# Side-chain changes in a minibinder against an L,D-TPase catalytic domain-containing protein

The target is an L,D-TPase catalytic domain-containing protein from Alphaproteobacteria.

Target sequence: MTSLSRVRVARRPGCRSEGLLFAGGRMLRCALGRNGIRALKREGDGATPAGRFPFGRAWWRADRGLPPAGNLRQRRIRRDDGWCDAPGAACYNRPVRLPCRASHEEMWRADGLYDLVVEIGWNLSPRRSRHGSAIFLHAARPGSGFTDLAPTAGCVALRPADLRRLAARLGPRTRLVVCL

Starting binder sequence: DEFQELMAEIKNSDLNEKEARSYRSELFNTFVRLMEQGEATDEEEDEFMEKIEALNDKIERLKKEREEQ

Structure prediction before any mutation:
């Protein structure tokens, strides 16, 4: 299957954290950061970054399903996989092996939100300290409002089935465009 | 069509904050309808995204001007 060239996200007017994602002539509901979309995001600000980004690797839980289809590089999530979010650390905004002294997320989550995770290329190369880390495309927690999806801390979240279908259409040349 | 007429109306208007918010909502809803009907072209999606970004920027600028008074 040929990968999409673009995936676009627009915030729903009047809503801070509810959006629509447009991909290949389809429209999907998505959740955004609780503090909306910002062009100049910072670590911990709860905002989804605006801009144009490549996707990175797709991470998946082998104990919970098959690897996603699509053309992104894939990495099986291990129990000792983390993602560093410590702004001053050499590993800032990078995968790390646990245990790790630097602040980090654990990729092996019990709640299933990271059963499939796609890296969004905000602040990955080059990195700037304190500009934000761990911005992913991942499964949404149920919520309320237009999307029925809970806000994120800056990631873009989709219903699990939508996420898997979208991931199958992503490749190294696909760009995520988040509208300010 | 309705989308192109709305785009032209927005282009020809000197919008205050309230009007910009109203047009943003109307434009968003109109484009969603085109998508649901399978009638949105790639060009219209490009136009929509560009205009939504411009309206968001205008609204933010007007809001800051109001708050500084």
């Amino acid at each position: 299957m040929t990968s999409l060239s673009r995936v676009r996200v627009a915030r729903r007017p009047g809503c801070r954290s509810e959006g629509l994602l447009f991909a290949g002539g389809r429209m999907l509901r998505c959740a955004l950061g609780r503090n909306g979309i910002r062009a100049l995001k910072r670590e911990g600000d709860g905002a989804t970054p605006a801009g144009r980004f490549p996707f990175g690797r797709a991470w998946w839980r082998a104990d919970r399903g098959l690897p996603p289809a699509g053309n992104l590089r894939q990495r099986r999530i291990r129990r000792d996989d983390g993602w560093c979010d410590a702004p001053g650390a050499a590993c800032y905004n990078r995968p790390v092996r646990l245990p790790c002294r630097a602040s980090h997320e654990e990729m092996w989550r019990a709640d299933g939100l990271y059963d499939l995770v796609v890296e969004i290329g905000w602040n990955l190369s080059p990195r700037r300290s304190r500009h934000g880390s761990a911005i992913f495309l991942h499964a949404a927690r149920p919520g309320s409002g237009f999307t029925d999806l809970a806000p994120t801390a800056g990631c873009v979240a989709l219903r699990p089935a939508d996420l898997r279908r979208l991931a199958a259409r992503l490749g190294p040349r696909t760009r995520l465009v988040v509208c300010l | 069509d309705e989308f192109q007429e709305l785009m032209a109306e927005i282009k020809n208007s000197d919008l205050n904050e309230k009007e910009a918010r109203s047009y943003r909502s109307e434009l968003f809803n109109t484009f969603v309808r085109l998508m649901e009907q399978g009638e949105a072209t790639d060009e219209e999606e490009d136009e929509f995204m560009e205009k939504i970004e411009a309206l968001n920027d205008k609204i933010e600028r007007l809001k800051k001007e109001r708050e500084e008074q």

All structures and effects described here are computed predictions, and no binding has been measured.

## Ser25Tyr

Ser25Tyr, in binder helix 2, is predicted to leave binding essentially unchanged. Serine grazes the target's Pro13, and tyrosine only brushes Arg12 and Pro13, so the larger ring appears to find little to rest against. The starting design remains the reference, the best design so far, on which each variant is built.

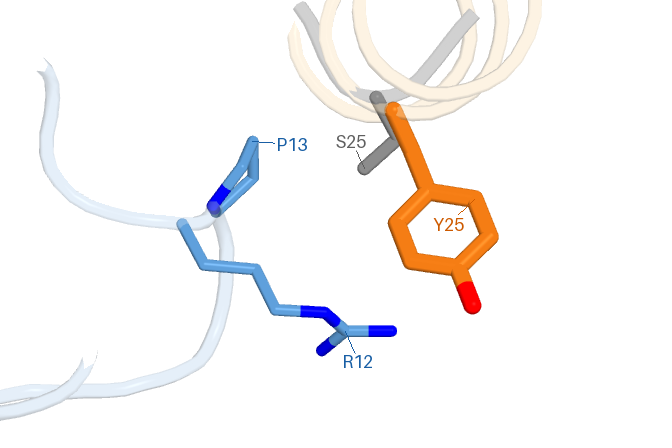
Ser25Tyr beside target Arg12 and Pro13, with the old side chain in gray, the new one in orange and target residues in blue. These views use one predicted model apiece and draw its polar contacts as dashes; the text counts only contacts that most of the models share.

## Met49Arg

In helix 3, Met49Arg is predicted to weaken binding severely. Methionine lies against the target's Arg8, Ala10 and Cys179, whereas the arginine variant cannot be placed reliably. A positive charge probably suits neither this largely nonpolar patch nor the neighboring Arg8. Met49 is retained.

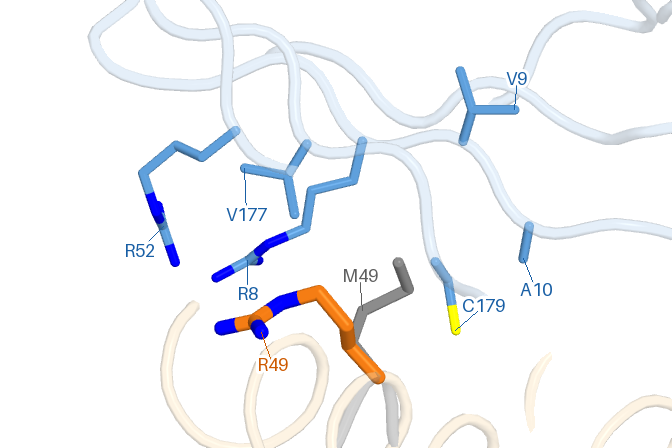
Met49Arg, laid onto the reference pose, near target Arg8, Ala10 and Cys179.

## Phe28Asp

Phe28Asp is predicted to impair binding greatly. From helix 2, the phenylalanine ring covers target Arg11, Arg12, Pro13 and Leu20; with aspartate, the binding mode becomes uncertain. Despite the nearby arginines, this site seems to need a broad nonpolar surface more than a negative charge. The change is discarded.

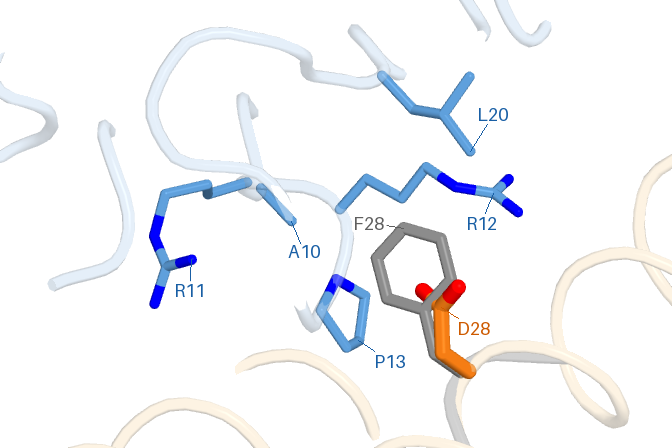
Phe28Asp, laid onto the reference pose, with target Ala10, Arg11, Arg12, Pro13 and Leu20.

## Glu36Leu

Replacing Glu36 of helix 2 with leucine is predicted to weaken binding. Glutamate rests against the target's Met27, and although leucine might seem a natural partner for methionine, the variant has no dependable pose. The contacts do not explain the loss, and Glu36 stays.

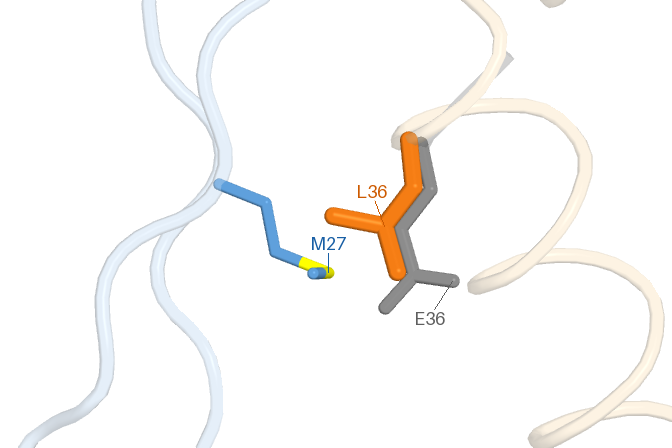
Glu36Leu next to target Met27.

## Met49Gln

Met49Gln is predicted to impair binding sharply. Methionine's contacts with target Arg8, Ala10 and Cys179 give way to an uncertain placement of the binder. Glutamine is uncharged and similar in size to methionine, which suggests that polarity itself is unwelcome here. The reference is unchanged.

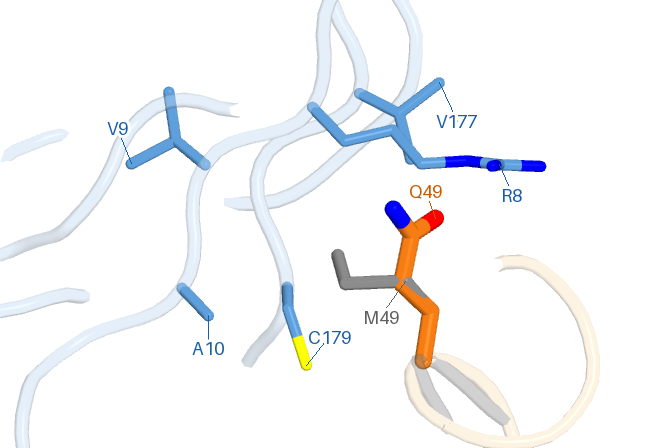
Met49Gln, laid onto the reference pose, near target Arg8, Ala10 and Cys179.

## Glu45Arg

The charge reversal Glu45Arg, in helix 3, is predicted to weaken binding greatly. Glutamate lies along the target's Arg8 and forms a salt bridge with it, while the variant yields no trustworthy complex. Arginine presumably turns an attraction into a repulsion, and it is not kept.

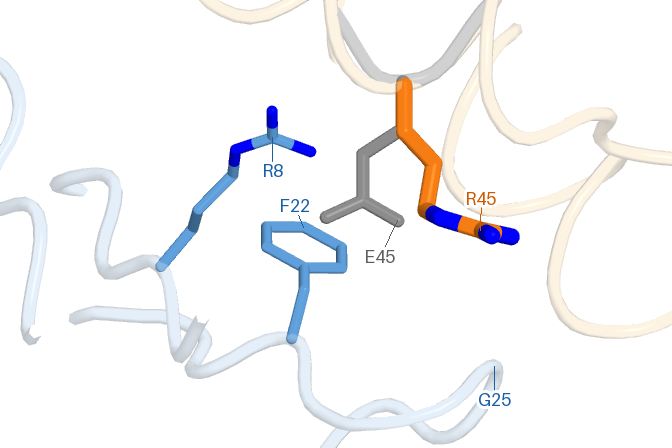
Glu45Arg, laid onto the reference pose, with target Arg8, Phe22 and Gly25.

## Glu45Phe

With Glu45Phe, the change is predicted to impair binding severely. A ring can stack against arginine, but it cannot reproduce glutamate's salt bridge to target Arg8, and the binder's position becomes uncertain. Removing the acid thus appears costly even without introducing a like charge. Glu45 is retained.

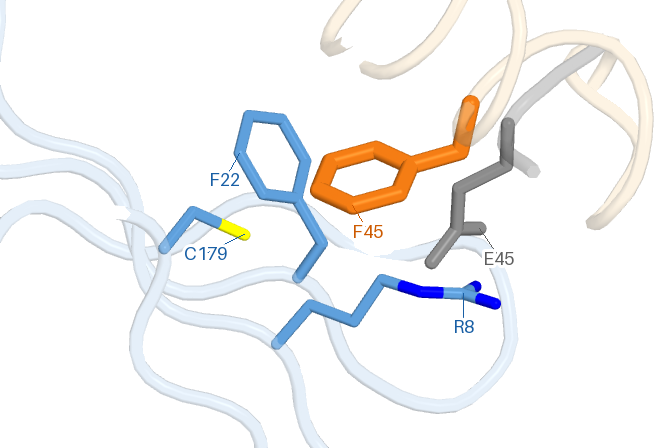
Glu45Phe near target Arg8, Phe22 and Cys179.

## Met49Phe

Met49Phe is predicted to strengthen binding. Phenylalanine preserves methionine's contacts with target Arg8, Ala10 and Cys179 and also reaches Phe22, probably filling the nonpolar patch more completely. The gain comes even though binder Phe48 loses contact with Phe22 and binder Asn56 no longer nestles against Leu180. This variant becomes the reference.

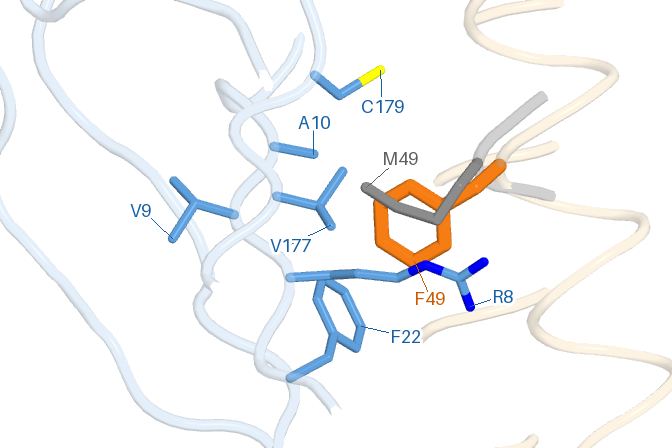
Met49Phe among target Arg8, Ala10, Phe22 and Cys179.

## Asp46Ile

Asp46Ile, in helix 3, is predicted to weaken binding substantially. Aspartate forms salt bridges with target Arg6 and Arg8, whereas isoleucine makes no lasting target contact. Binder Glu45 also loses its bridge to Arg8, and binder Phe28 its contact with Arg11, so the aspartate may steady the wider interface. It is kept.

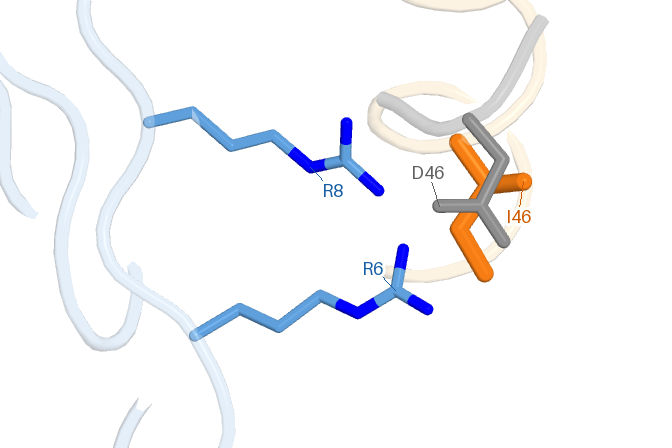
Asp46Ile facing target Arg6 and Arg8.

## Phe49Tyr

Phe49Tyr is predicted to impair binding greatly. Phenylalanine sits among target Arg8, Ala10, Phe22 and Cys179, but adding a hydroxyl leaves the complex without a reliable pose. The group may be too polar or too bulky for the site; polarity would also account for the arginine and glutamine results. Phe49 stays.

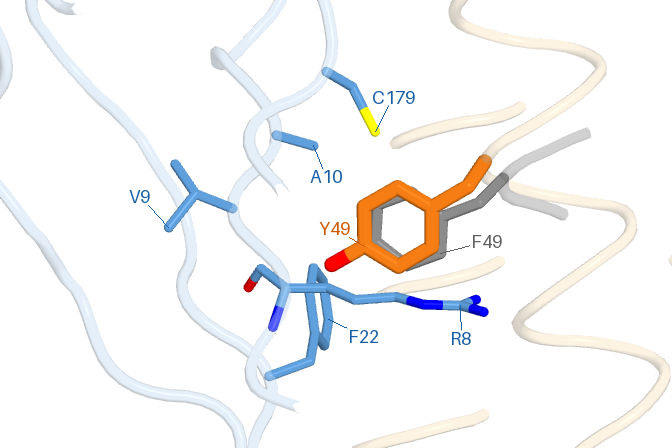
Phe49Tyr among target Arg8, Ala10, Phe22 and Cys179.

## Glu36Phe

Glu36Phe is predicted to weaken binding. In the current reference glutamate only skims target Met27, and phenylalanine does no more, while binder Phe28 loses contact with Arg11. As with leucine, a nonpolar residue brings no benefit, though the local contacts leave the penalty unexplained. The change is dropped.

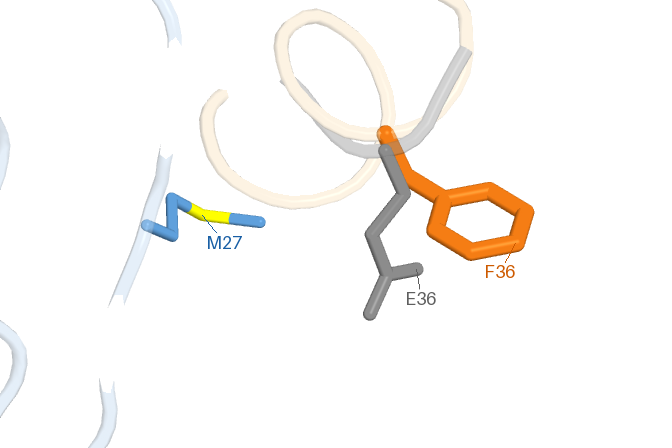
Glu36Phe next to target Met27.

## Phe28Trp

Enlarging the ring with Phe28Trp is predicted to improve binding. Both residues meet target Ala10, Arg11, Arg12, Pro13 and Leu20, so the larger indole may simply cover that surface better. Binder Arg24 also ceases to lie close to the like-charged Arg11, which could contribute. Trp28 joins Phe49 in the new reference.

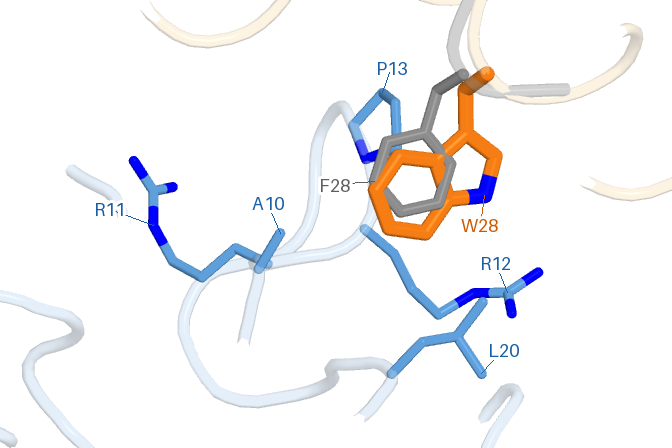
Phe28Trp against target Ala10, Arg11, Arg12, Pro13 and Leu20.

## Glu45Gln

Glu45Gln is predicted to impair binding. The salt bridge to target Arg8 disappears, leaving glutamine with only a glancing contact to Gly25. Because glutamine keeps glutamate's shape, this result points to the negative charge as the useful feature, consistent with the arginine and phenylalanine variants. Glu45 remains.

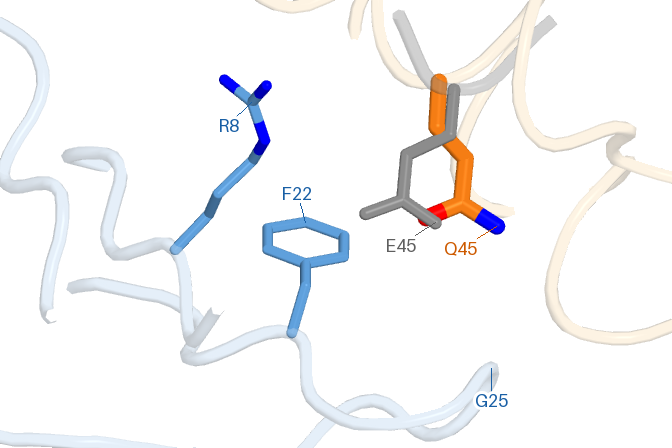
Glu45Gln with target Arg8, Phe22 and Gly25.

## Trp28Tyr

Trp28Tyr is predicted to weaken binding drastically. Tryptophan spans target Ala10, Arg11, Arg12, Pro13 and Leu20, whereas the tyrosine variant has no well-defined binding mode. Since phenylalanine is accommodated here, the hydroxyl is a likelier cause than the smaller ring. The reference keeps Trp28.

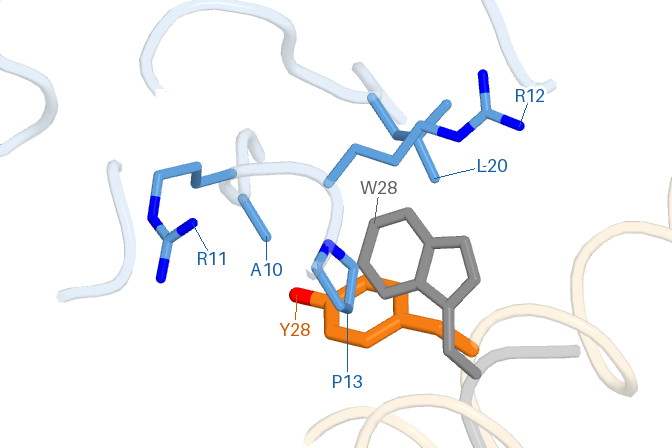
Trp28Tyr with target Ala10, Arg11, Arg12, Pro13 and Leu20.

## Asn56Ile

In helix 3, Asn56Ile is predicted to impair binding severely. Asparagine hydrogen-bonds to the backbone of the target's terminal Leu180; isoleucine touches that residue but cannot form the bond. Binder Arg24 also returns to the vicinity of target Arg11. Nonpolar contact seems a poor substitute for the hydrogen bond, and Asn56 is retained.

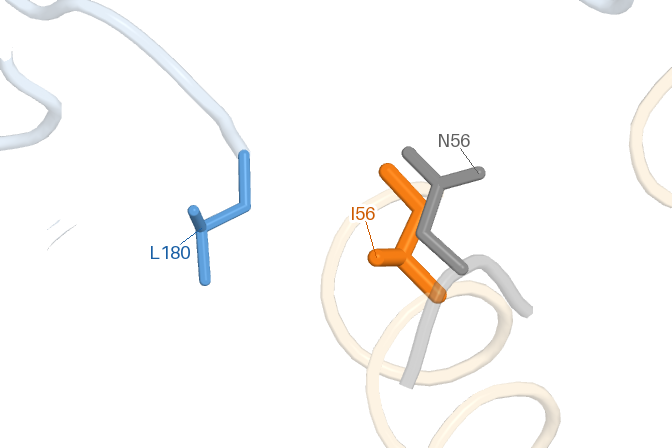
Asn56Ile beside target Leu180.

## Glu53Asp

Shortening Glu53 of helix 3 to aspartate is predicted to weaken binding greatly. Glutamate leans against target Cys179, while aspartate makes no consistent target contact. The charge is the same, so the loss may reflect shorter reach or aspartate's lower tendency to form helices. The change is not adopted.

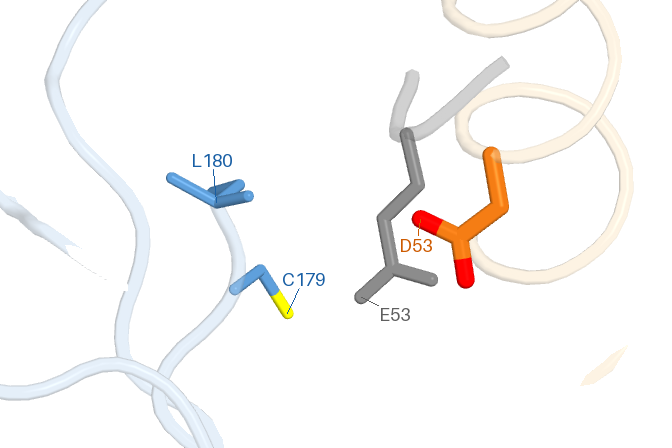
Glu53Asp near target Cys179 and Leu180.

## Ile52Phe

Ile52Phe, also in helix 3, is predicted to strengthen binding. In the current reference isoleucine has no persistent contact with the target, whereas phenylalanine reaches Ala10, Pro13 and Cys179. The ring probably fills a nonpolar gap between the surfaces covered by binder Trp28 and Phe49. This variant becomes the reference.

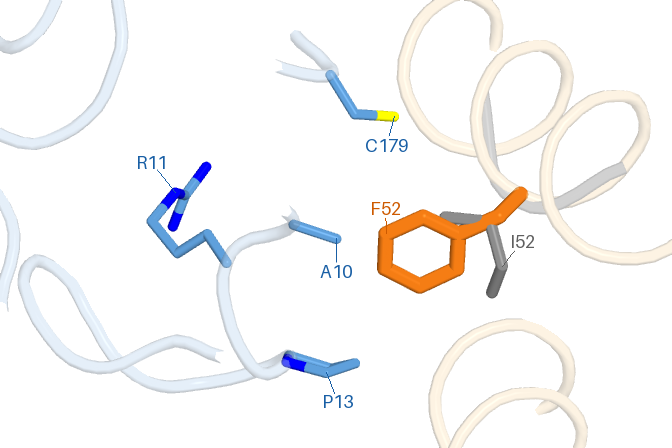
Ile52Phe with target Ala10, Arg11, Pro13 and Cys179.

## Glu53Lys

Glu53Lys is predicted to have little effect on binding. Glutamate's contact with target Cys179 fades to a light touch with lysine. Tolerance of the opposite charge, set against the aspartate result, suggests that a long, helix-friendly side chain matters more here than the sign of its charge. The reference keeps Glu53.

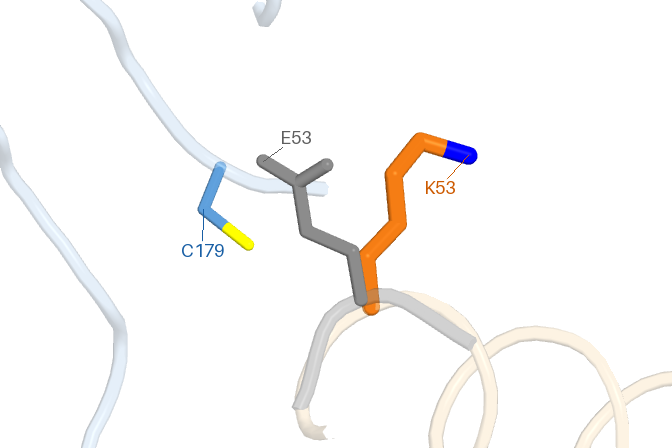
Glu53Lys beside target Cys179.

## The resulting design

The best design carries Phe28Trp, Met49Phe and Ile52Phe. Together these changes are predicted to improve binding greatly over the starting design, and the interface is modelled with confidence.

Final binder sequence: DEFQELMAEIKNSDLNEKEARSYRSELWNTFVRLMEQGEATDEEEDEFFEKFEALNDKIERLKKEREEQ

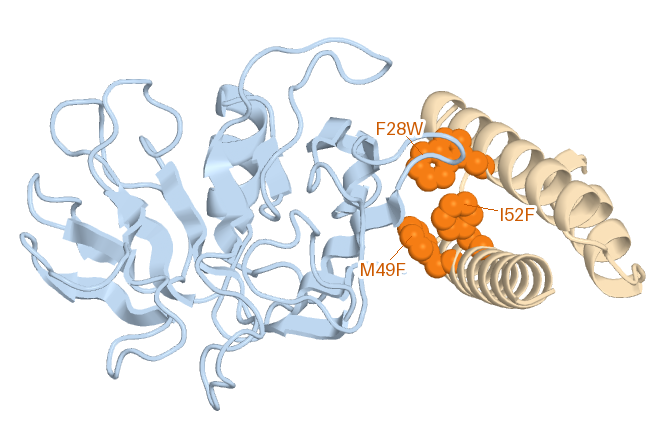
The final complex, with the target in pale blue, the binder in pale orange and the side chains that differ from the start as orange spheres.

## What the predictions favor

The predictions favor an aromatic center on binder helices 2 and 3. Tryptophan at position 28 covers the target from Ala10 to Pro13, along with Leu20. Phenylalanine at 49 meets target Arg8, Ala10, Phe22 and Cys179, and phenylalanine at 52 reaches Ala10, Pro13 and Cys179. Binder Phe31, Val32 and Met35 extend the nonpolar face toward target Phe22 and Met27, although these positions are not varied.

Around this center, the predictions favor specific polar partners: binder Glu45 and Asp46 for target Arg8, with Asp46 also serving Arg6, and binder Asn56 for the backbone of Leu180. Position 53 appears to need a long side chain and accepts either charge, while position 25 tolerates tyrosine without gaining from it.

The changes to avoid are aspartate or tyrosine at 28; arginine, glutamine or tyrosine at 49; loss of either acid at 45 or 46; aspartate at 53; and loss of the hydrogen bond at 56. Added nonpolar bulk is predicted to help in the center but to weaken binding when it replaces Glu36, Glu45, Asp46 or Asn56.